# Design review: a minibinder for an Algoriphagus PIN domain-containing protein

The target was a PIN domain-containing protein from Algoriphagus.

Target sequence: MKIFFDVNVVLDIAIKRTKDPGIFNKLTFALESGKIKGYVTTGLIQTVSYFLLKYLDYNKTREILTIIVPMFHFLDGDEKDILNALRMDSKDIEDAIFYQISLSNQIDAIVTSDRDFLKLSNTYLPVLTPEELVRRLD

Starting binder sequence: SEVAQVIYNPIVRPFRAMGGKKLTKDEIKNIADHIKPLLEFAKIPNVEEIKPKVEEIMEELQDGKIDEEEVRKRAEELVQ

Predicted starting complex, target first:
């Protein structure tokens, strides 16, 4: 099962500051055991790095990324994905871009805690909370 | 086994990504700390005894003393 991970979920894995530590342990176990294949983009990691540098220092950020980056497969996006995202009825351009990249790469679901991203969910590409995803793995 | 993979994958993926550059002692410790709650979730006993063995495996791997297949073998032994 191919899962695209949103910025907020990657951050919660990276710094382990989640309200639901049991759910995130299950999610991280599924990812590291290979039960799911996790996907991100280089642009997503740039956003994650920005937030890590803002709250930590350069050395801590490098240490965290050494663990996090190898956990994921990387998707390529192109101008067509961005143009398709601009045609979506979405308040967040970044979410729409991740949605279109995921759709173009045969991703089975997106995992996010963002309420606005969750509204993009449909039968063709589900957008799930971490809890909803973990329930589907059980 | 699926549990052994939560030891194996966090060790070998960063090693492959580093392209011959060695992990620091702090990075090795952080990877072992990342693995620990996963083993606790899988109800593996004596995780505190396993943690330093994981750190040793990472040091031996990056020093060229063992290969990835030996890492897999030791990961399976640790979760038995």
């Amino acid at each position: 099962m191919k899962i695209f991970f949103d910025v907020n979920v990657v951050l919660d894995i990276a710094i382990k500051r989640t309200k639901d530590p049991g759910i995130f342990n299950k999610l991280t176990f599924a990812l590291e055991s290979g039960k799911i294949k996790g996907y991100v983009t280089t642009g997503l990691i740039q956003t994650v790095s920005y937030f890590l540098l803002k709250y930590l220092d350069y050395n801590k950020t490098r240490e965290i990324l050494t663990i996090i980056v190898p956990m994921f497969h990387f998707l390529d996006g192109d101008e067509k994905d961005i143009l398709n995202a601009l045609r979506m009825d979405s308040k967040d351009i970044e979410d729409a871009i991740f949605y279109q990249i995921s759709l173009s790469n045969q991703i089975d679901a997106i995992v996010t805690s963002d309420r606005d991203f969750l509204k993009l969910s449909n039968t063709y590409l589900p957008v799930l909370t971490p809890e909803e995803l973990v329930r589907r793995l059980d | 086994s699926e549990v052994a993979q939560v030891i194996y994958n966090p060790i070998v993926r960063p090693f492959r990504a580093m392209g011959g550059k060695k992990l620091t002692k702090d990075e090795i410790k952080n990877i072992a700390d990342h693995i620990k709650p996963l083993l606790e979730f899988a109800k593996i006993p004596n995780v505190e005894e396993i943690k330093p063995k994981v750190e040793e495996i990472m040091e031996e791997l990056q020093d060229g003393k063992i290969d990835e297949e030996e890492v897999r073998k030791r990961a399976e032994e640790l979760v038995q």

All structures and binding changes described here are a computational model's predictions, not experimental observations.

## 1. V6I, P10V and N30K

Editing the starting binder with V6I, P10V and N30K was expected to hurt greatly, so the start remained the working design. In its first helix, V6 had rested against target F29, E32 and S33, and P10 against target E32. In the second, N30 had hydrogen-bonded to target E63. The variant could not be placed reliably, leaving no new contacts to examine and no way to single out an edit.

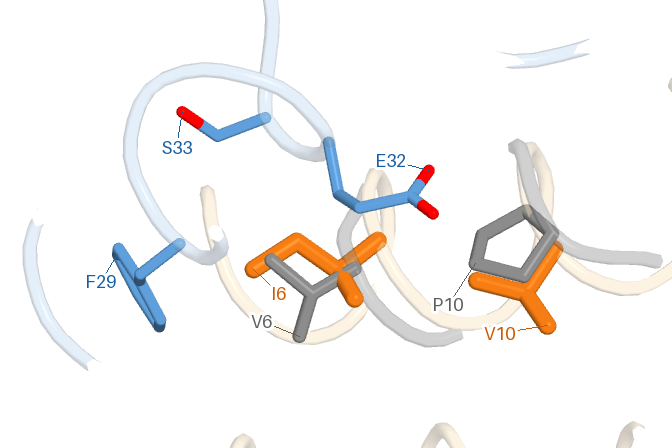
V6I and P10V beside target F29, E32 and S33, with old side chains in gray, new ones in orange and target residues in blue. Throughout, dashed lines are the polar contacts of just the one model drawn; some don't hold up in repeat predictions, and the text doesn't count them.

## 2. F41Y

F41Y made the binder more likely to bind, by the model, and this became the working design. Like the phenylalanine before it, the tyrosine lay against target K26 and F29 from the second helix. It preserved the aromatic ring and added a hydroxyl, which may suit a partly polar surface, although the contacts did not establish the reason for the gain.

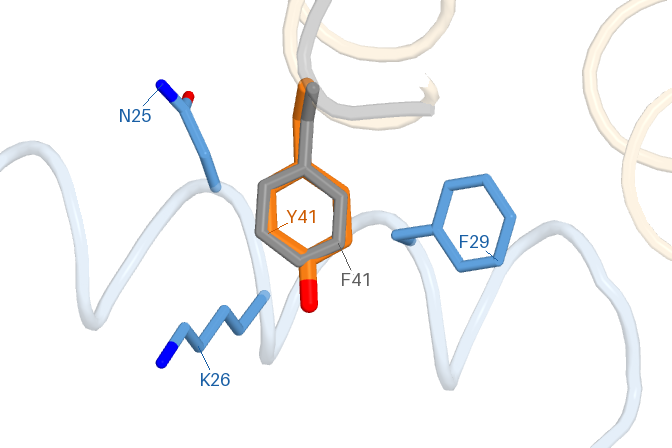
F41Y with target N25, K26 and F29.

## 3. V6A, P10A and D26G

The combination of V6A, P10A and D26G was expected to hurt and was dropped. A6 retained the valine's partners, but A10 only grazed target E32. G26 removed a negative charge near target E63. Elsewhere, binder V3 gained contact with target F29 and R13 bonded to the backbone of target L31, while binder E2, P14 and A42 lost packing. The smaller side chains may have let the first helix settle differently.

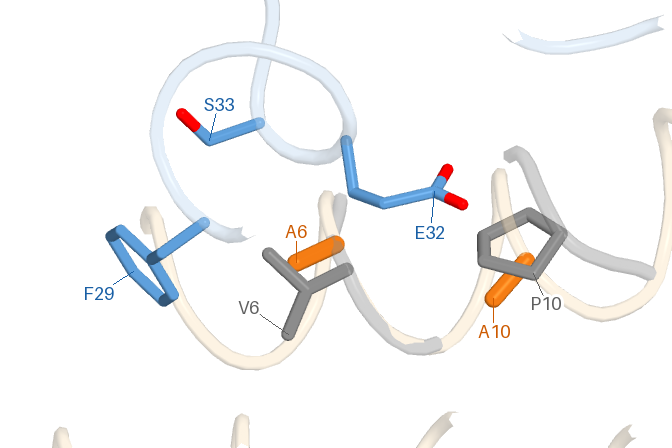
V6A and P10A with target F29, E32 and S33.

## 4. R13A

With R13A, the model judged binding less likely, and the arginine stayed. From the first helix, R13 had formed a salt bridge with target E32 and lain against target P70. Alanine had no charge and scarcely reached P70, and binder P14 also lost its contact there. Both the arginine's charge and its length probably mattered.

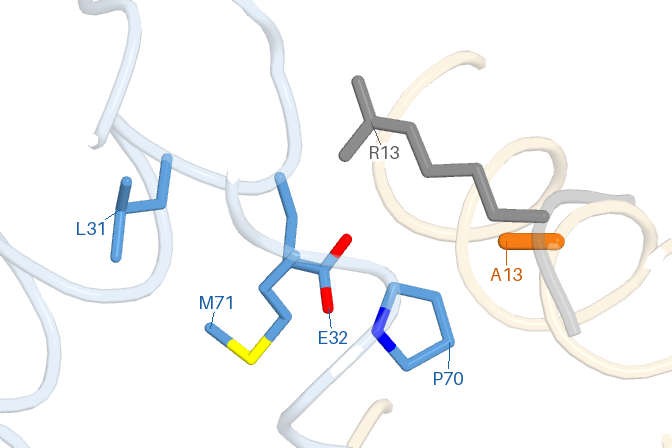
R13A with target L31, E32, P70 and M71.

## 5. V6K, P14W and Y41W

V6K, P14W and Y41W together were expected to hurt severely and were discarded. The original residues had covered target F29, E32 and S33 (V6), P70 (P14), and K26 and F29 (Y41). The model found no dependable arrangement for the variant. A charge at a packed position and two bulky rings could each have disrupted the fit.

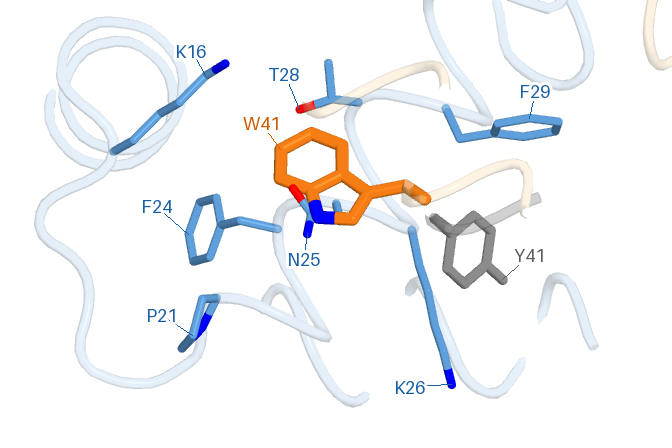
Y41W laid onto the earlier design's pose, near target K16, F24, N25, K26, T28 and F29.

## 6. V3T and E27Q

V3T with E27Q was expected to help, and both edits entered the working design. Position 3, in the first helix, only brushed target F29 before and after. In the second helix, E27 had made a salt bridge with target R62 and a hydrogen bond with T66 while lying against E63. Q27 kept only the E63 contact. Binder M18 gained packing on target T66, while P14, N30 and H34 lost contacts. Removing an acid beside target E63 may have outweighed these losses, but neither edit was tested alone.

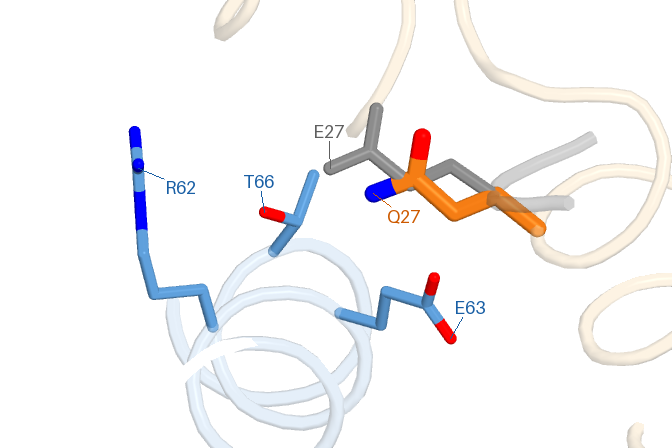
E27Q with target R62, E63 and T66.

## 7. E2H, H34N and Y41N

The design carrying E2H, H34N and Y41N was far less likely to bind, by the model, and was set aside. Binder E2 and Y41 had both touched target F29, and H34 had hydrogen-bonded to target E32 and contacted M71. No trustworthy complex emerged. Replacing two rings in the second helix with small amides plausibly removed too much packing, though E2H could also have contributed.

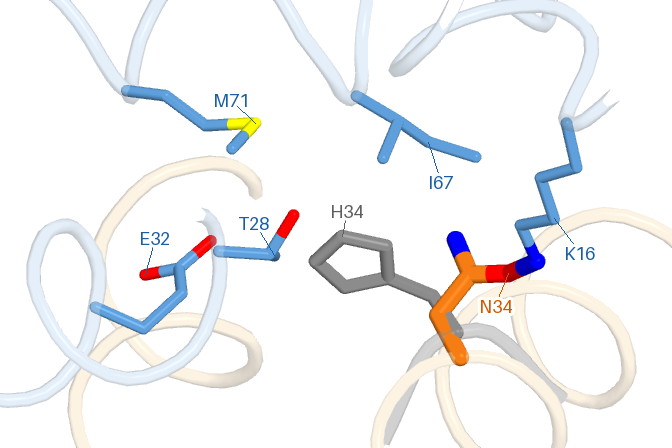
H34N with target K16, T28, E32, I67 and M71.

## 8. N30S

N30S was expected to make little difference and was not adopted. The asparagine had by now only skimmed target K60, E63 and I67. Serine formed a hydrogen bond to E63, and binder H34 regained contact with target I67. A bond at this position apparently added little, perhaps because water could satisfy the same groups.

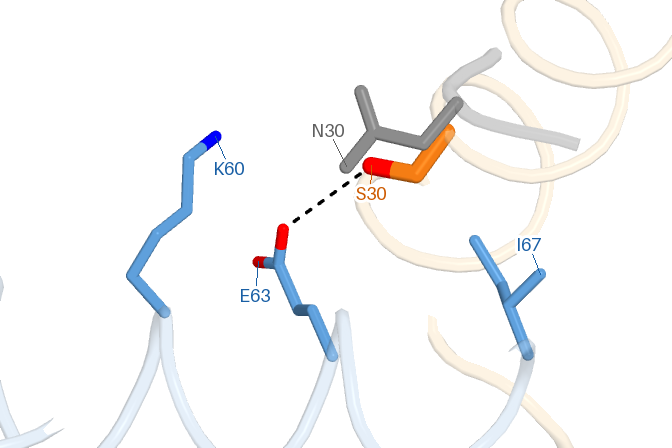
N30S with target K60, E63 and I67.

## 9. R13L

R13L was expected to hurt, so the arginine was retained. Leucine preserved the packing against target P70 but could not form the salt bridge with E32. Renewed contacts from binder N30 and H34 did not compensate. Taken with R13A, this suggested that hydrophobic contact alone was insufficient and that the positive charge mattered.

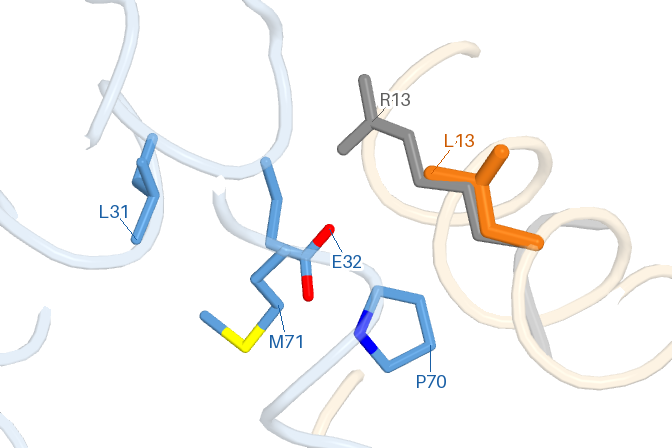
R13L with target L31, E32, P70 and M71.

## 10. D26N, I31R and P37L

Binding became much less likely, by the model, with D26N, I31R and P37L, all in the second helix, and none was kept. N26 removed a like charge near target E63, and L37, like the proline, only grazed target K16. R31 traded the isoleucine's packing on target I67 for a hydrogen bond to the T66 backbone. The binder shifted, and its R13, M18 and Q27 lost packing. A long, charged residue at a hydrophobic contact was a plausible cause, though it was not isolated.

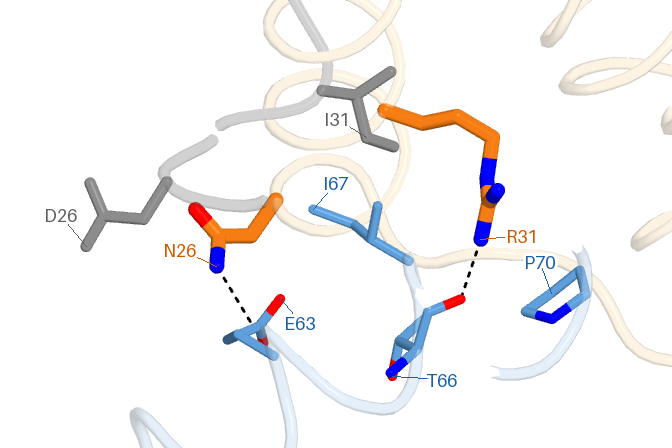
I31R and D26N with target E63, T66, I67 and P70.

## 11. H34E

H34E alone was expected to hurt greatly and was rejected. The histidine had hydrogen-bonded to target E32 and rested on M71. Glutamate gave up both for a salt bridge with target K16. Although binder R13 picked up contact with M71, the exchange was unfavorable, probably because it replaced a ring that partnered E32 with an acid that would repel it.

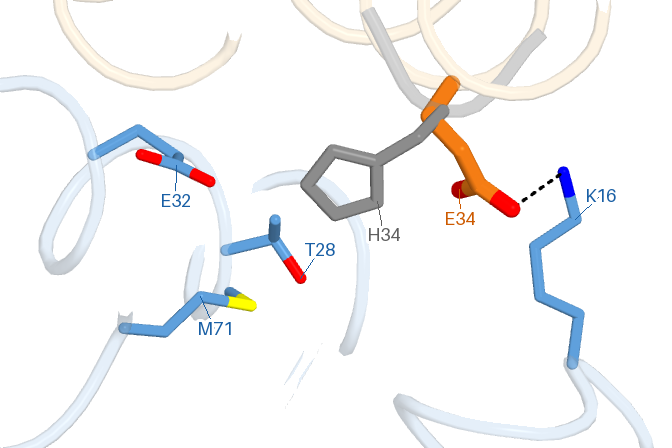
H34E with target K16, T28, E32 and M71.

## 12. D26G and V54A

The model saw essentially no change from D26G with V54A, and the working design stood. Glycine removed the like charge near target E63, while position 54, in the third helix, had no steady target contact either way. The repulsion may have been minor, or its relief offset by glycine's poor fit in a helix or by V54A.

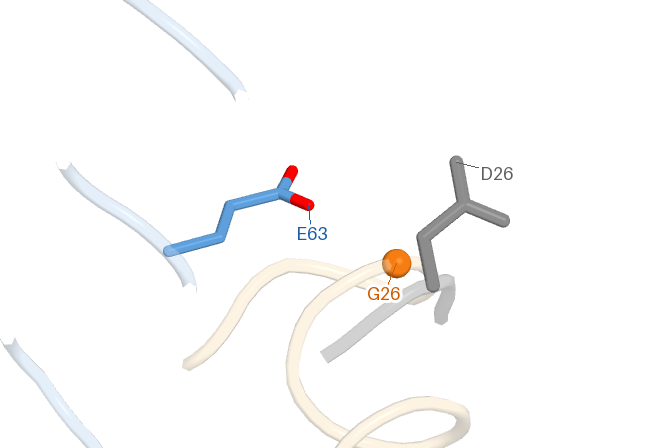
D26G with target E63.

## 13. L38F

L38F left the binder far less likely to bind, by the model, and leucine stayed. Both side chains reached from the second helix to target T28, F29 and E32. Binder H34 gained contact with target I67 and M18 lost target T66, but such small changes did not explain the size of the drop. The larger, rigid ring may have fitted poorly in a space suited to leucine.

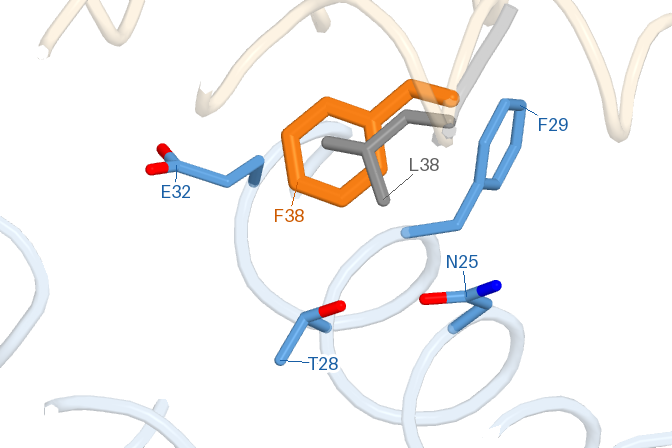
L38F with target N25, T28, F29 and E32.

## 14. E2D, P10A and I44L

E2D, P10A and I44L were expected to be roughly neutral and were not carried forward. At the start of the first helix, the shorter D2 kept target F29 but lost S33. A10 largely withdrew from target E32, and loop position 44 stayed off the interface. Binder N30 and H34 regained contacts as M18 lost its own. The packing surrendered at positions 2 and 10 seemed dispensable in this combination.

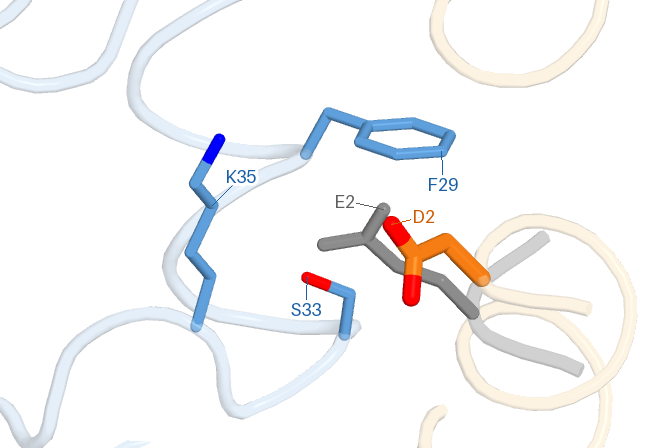
E2D with target F29, S33 and K35.

## 15. P10A and D33E

Pairing P10A with D33E left the predicted likelihood of binding about level, so neither was adopted. A10 again barely reached target E32, and E33, in the second helix, lost the aspartate's faint contact with target K16. Binder T3 gained packing on target F29, with the same changes at N30, H34 and M18 as in the previous design. Neither edited position appeared to carry much of the interface.

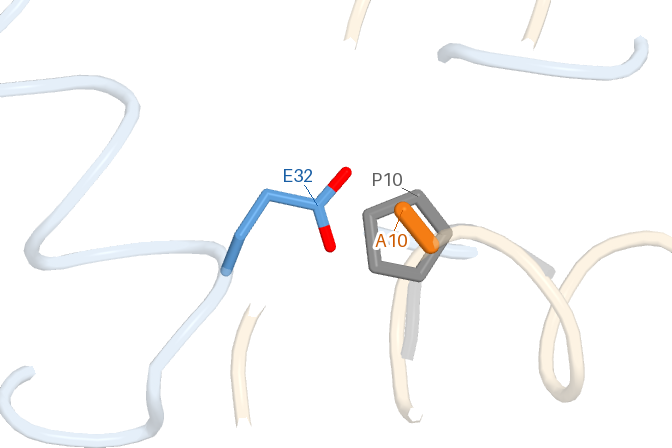
P10A with target E32.

## 16. P10A, N30A and E60K

Together, P10A, N30A and E60K were expected to help, giving a new working design. A10 only grazed target E32, A30 only grazed target E63 and I67, and binder position 60, in the third helix, remained away from the target. The gains appeared elsewhere: binder T3 packed on target F29, A17 met P70, and Q27 hydrogen-bonded to T66, while M18 lost its contact. Alanine favors helices more than proline or asparagine does, which may have steadied the binding face. However, designs with P10A had not improved before, and no single edit could take the credit.

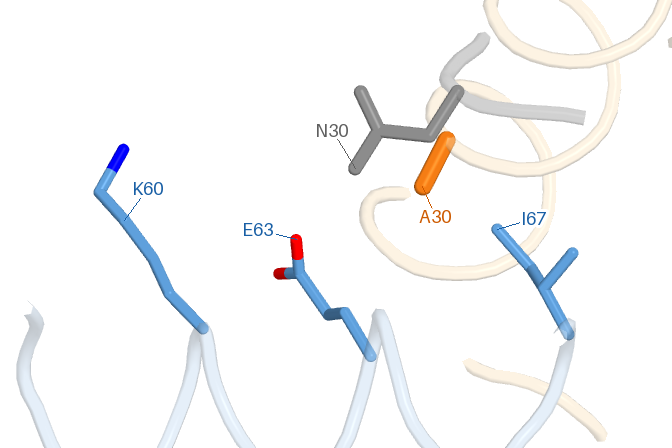
N30A with target K60, E63 and I67.

## 17. V6A and Q27E

V6A with Q27E was expected to hurt, and both were dropped. A6 still touched target F29, E32 and S33 with less bulk. E27 lay beside the like-charged target E63 without the glutamine's hydrogen bond to T66. Binder R13 bonded to the target L31 backbone, but E2 lost target S33, and L38 and Y41 lost target N25. Either edit could have been responsible.

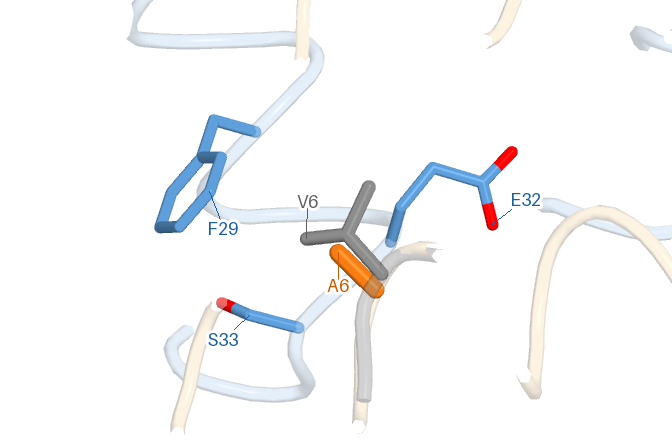
V6A with target F29, E32 and S33.

## 18. V6A and I44L

By the model, V6A with I44L made binding less likely, and the working design was unchanged. A6 kept its partners, and position 44 again made no steady target contact. Binder Q27 lost target E63 and L38 lost target N25. As in every design with V6A, binder E2 lost target S33 and R13 bonded to the target L31 backbone. Since I44L had appeared in a neutral design, the smaller residue at position 6 was the likelier cause.

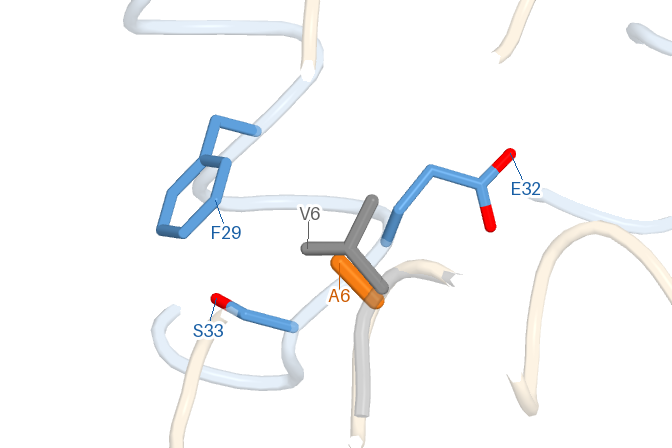
V6A, made alongside I44L, with target F29, E32 and S33.

## The final design and what the predictions favored

The best design was number 16, carrying V3T, P10A, E27Q, N30A, F41Y and E60K. By the model, it was far more likely to bind than the start, and its interface was predicted with confidence.

Final binder sequence: SETAQVIYNAIVRPFRAMGGKKLTKDQIKAIADHIKPLLEYAKIPNVEEIKPKVEEIMEKLQDGKIDEEEVRKRAEELVQ

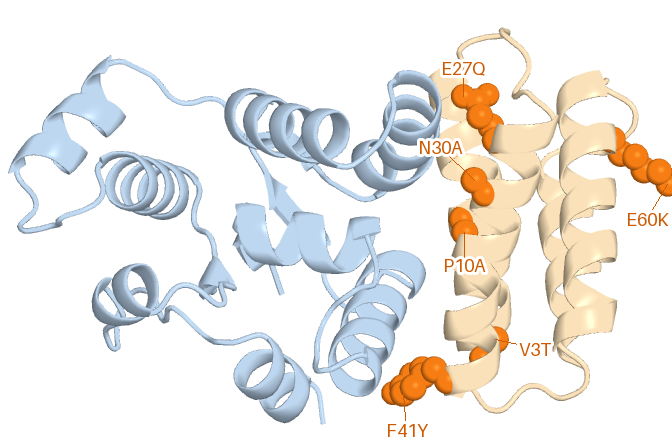
The whole final complex, with the target in pale blue, the binder in pale orange and side chains that differ from the start as orange spheres.

The predictions favored two binder helices covering target F29 and E32 and extending to I67, P70 and M71. Around F29, they preferred valine at binder position 6, leucine at 38 and tyrosine at 41. Target E32 was best served by arginine at binder position 13 and histidine at 34, which combined polar bonds with packing. The best design also kept isoleucine at 31 against target I67 and placed neutral glutamine at 27 beside target E63 and T66, though support for these came only from combined edits. Binder positions 10 and 30 accepted alanine.

The predictions argued against losing the charge at 13, putting an acid at 34 or enlarging 38 to phenylalanine. Less directly, they disfavored shrinking position 6 or placing arginine at 31. New polar bonds did not make up for disturbing the close fit around target F29 or the partners of target E32.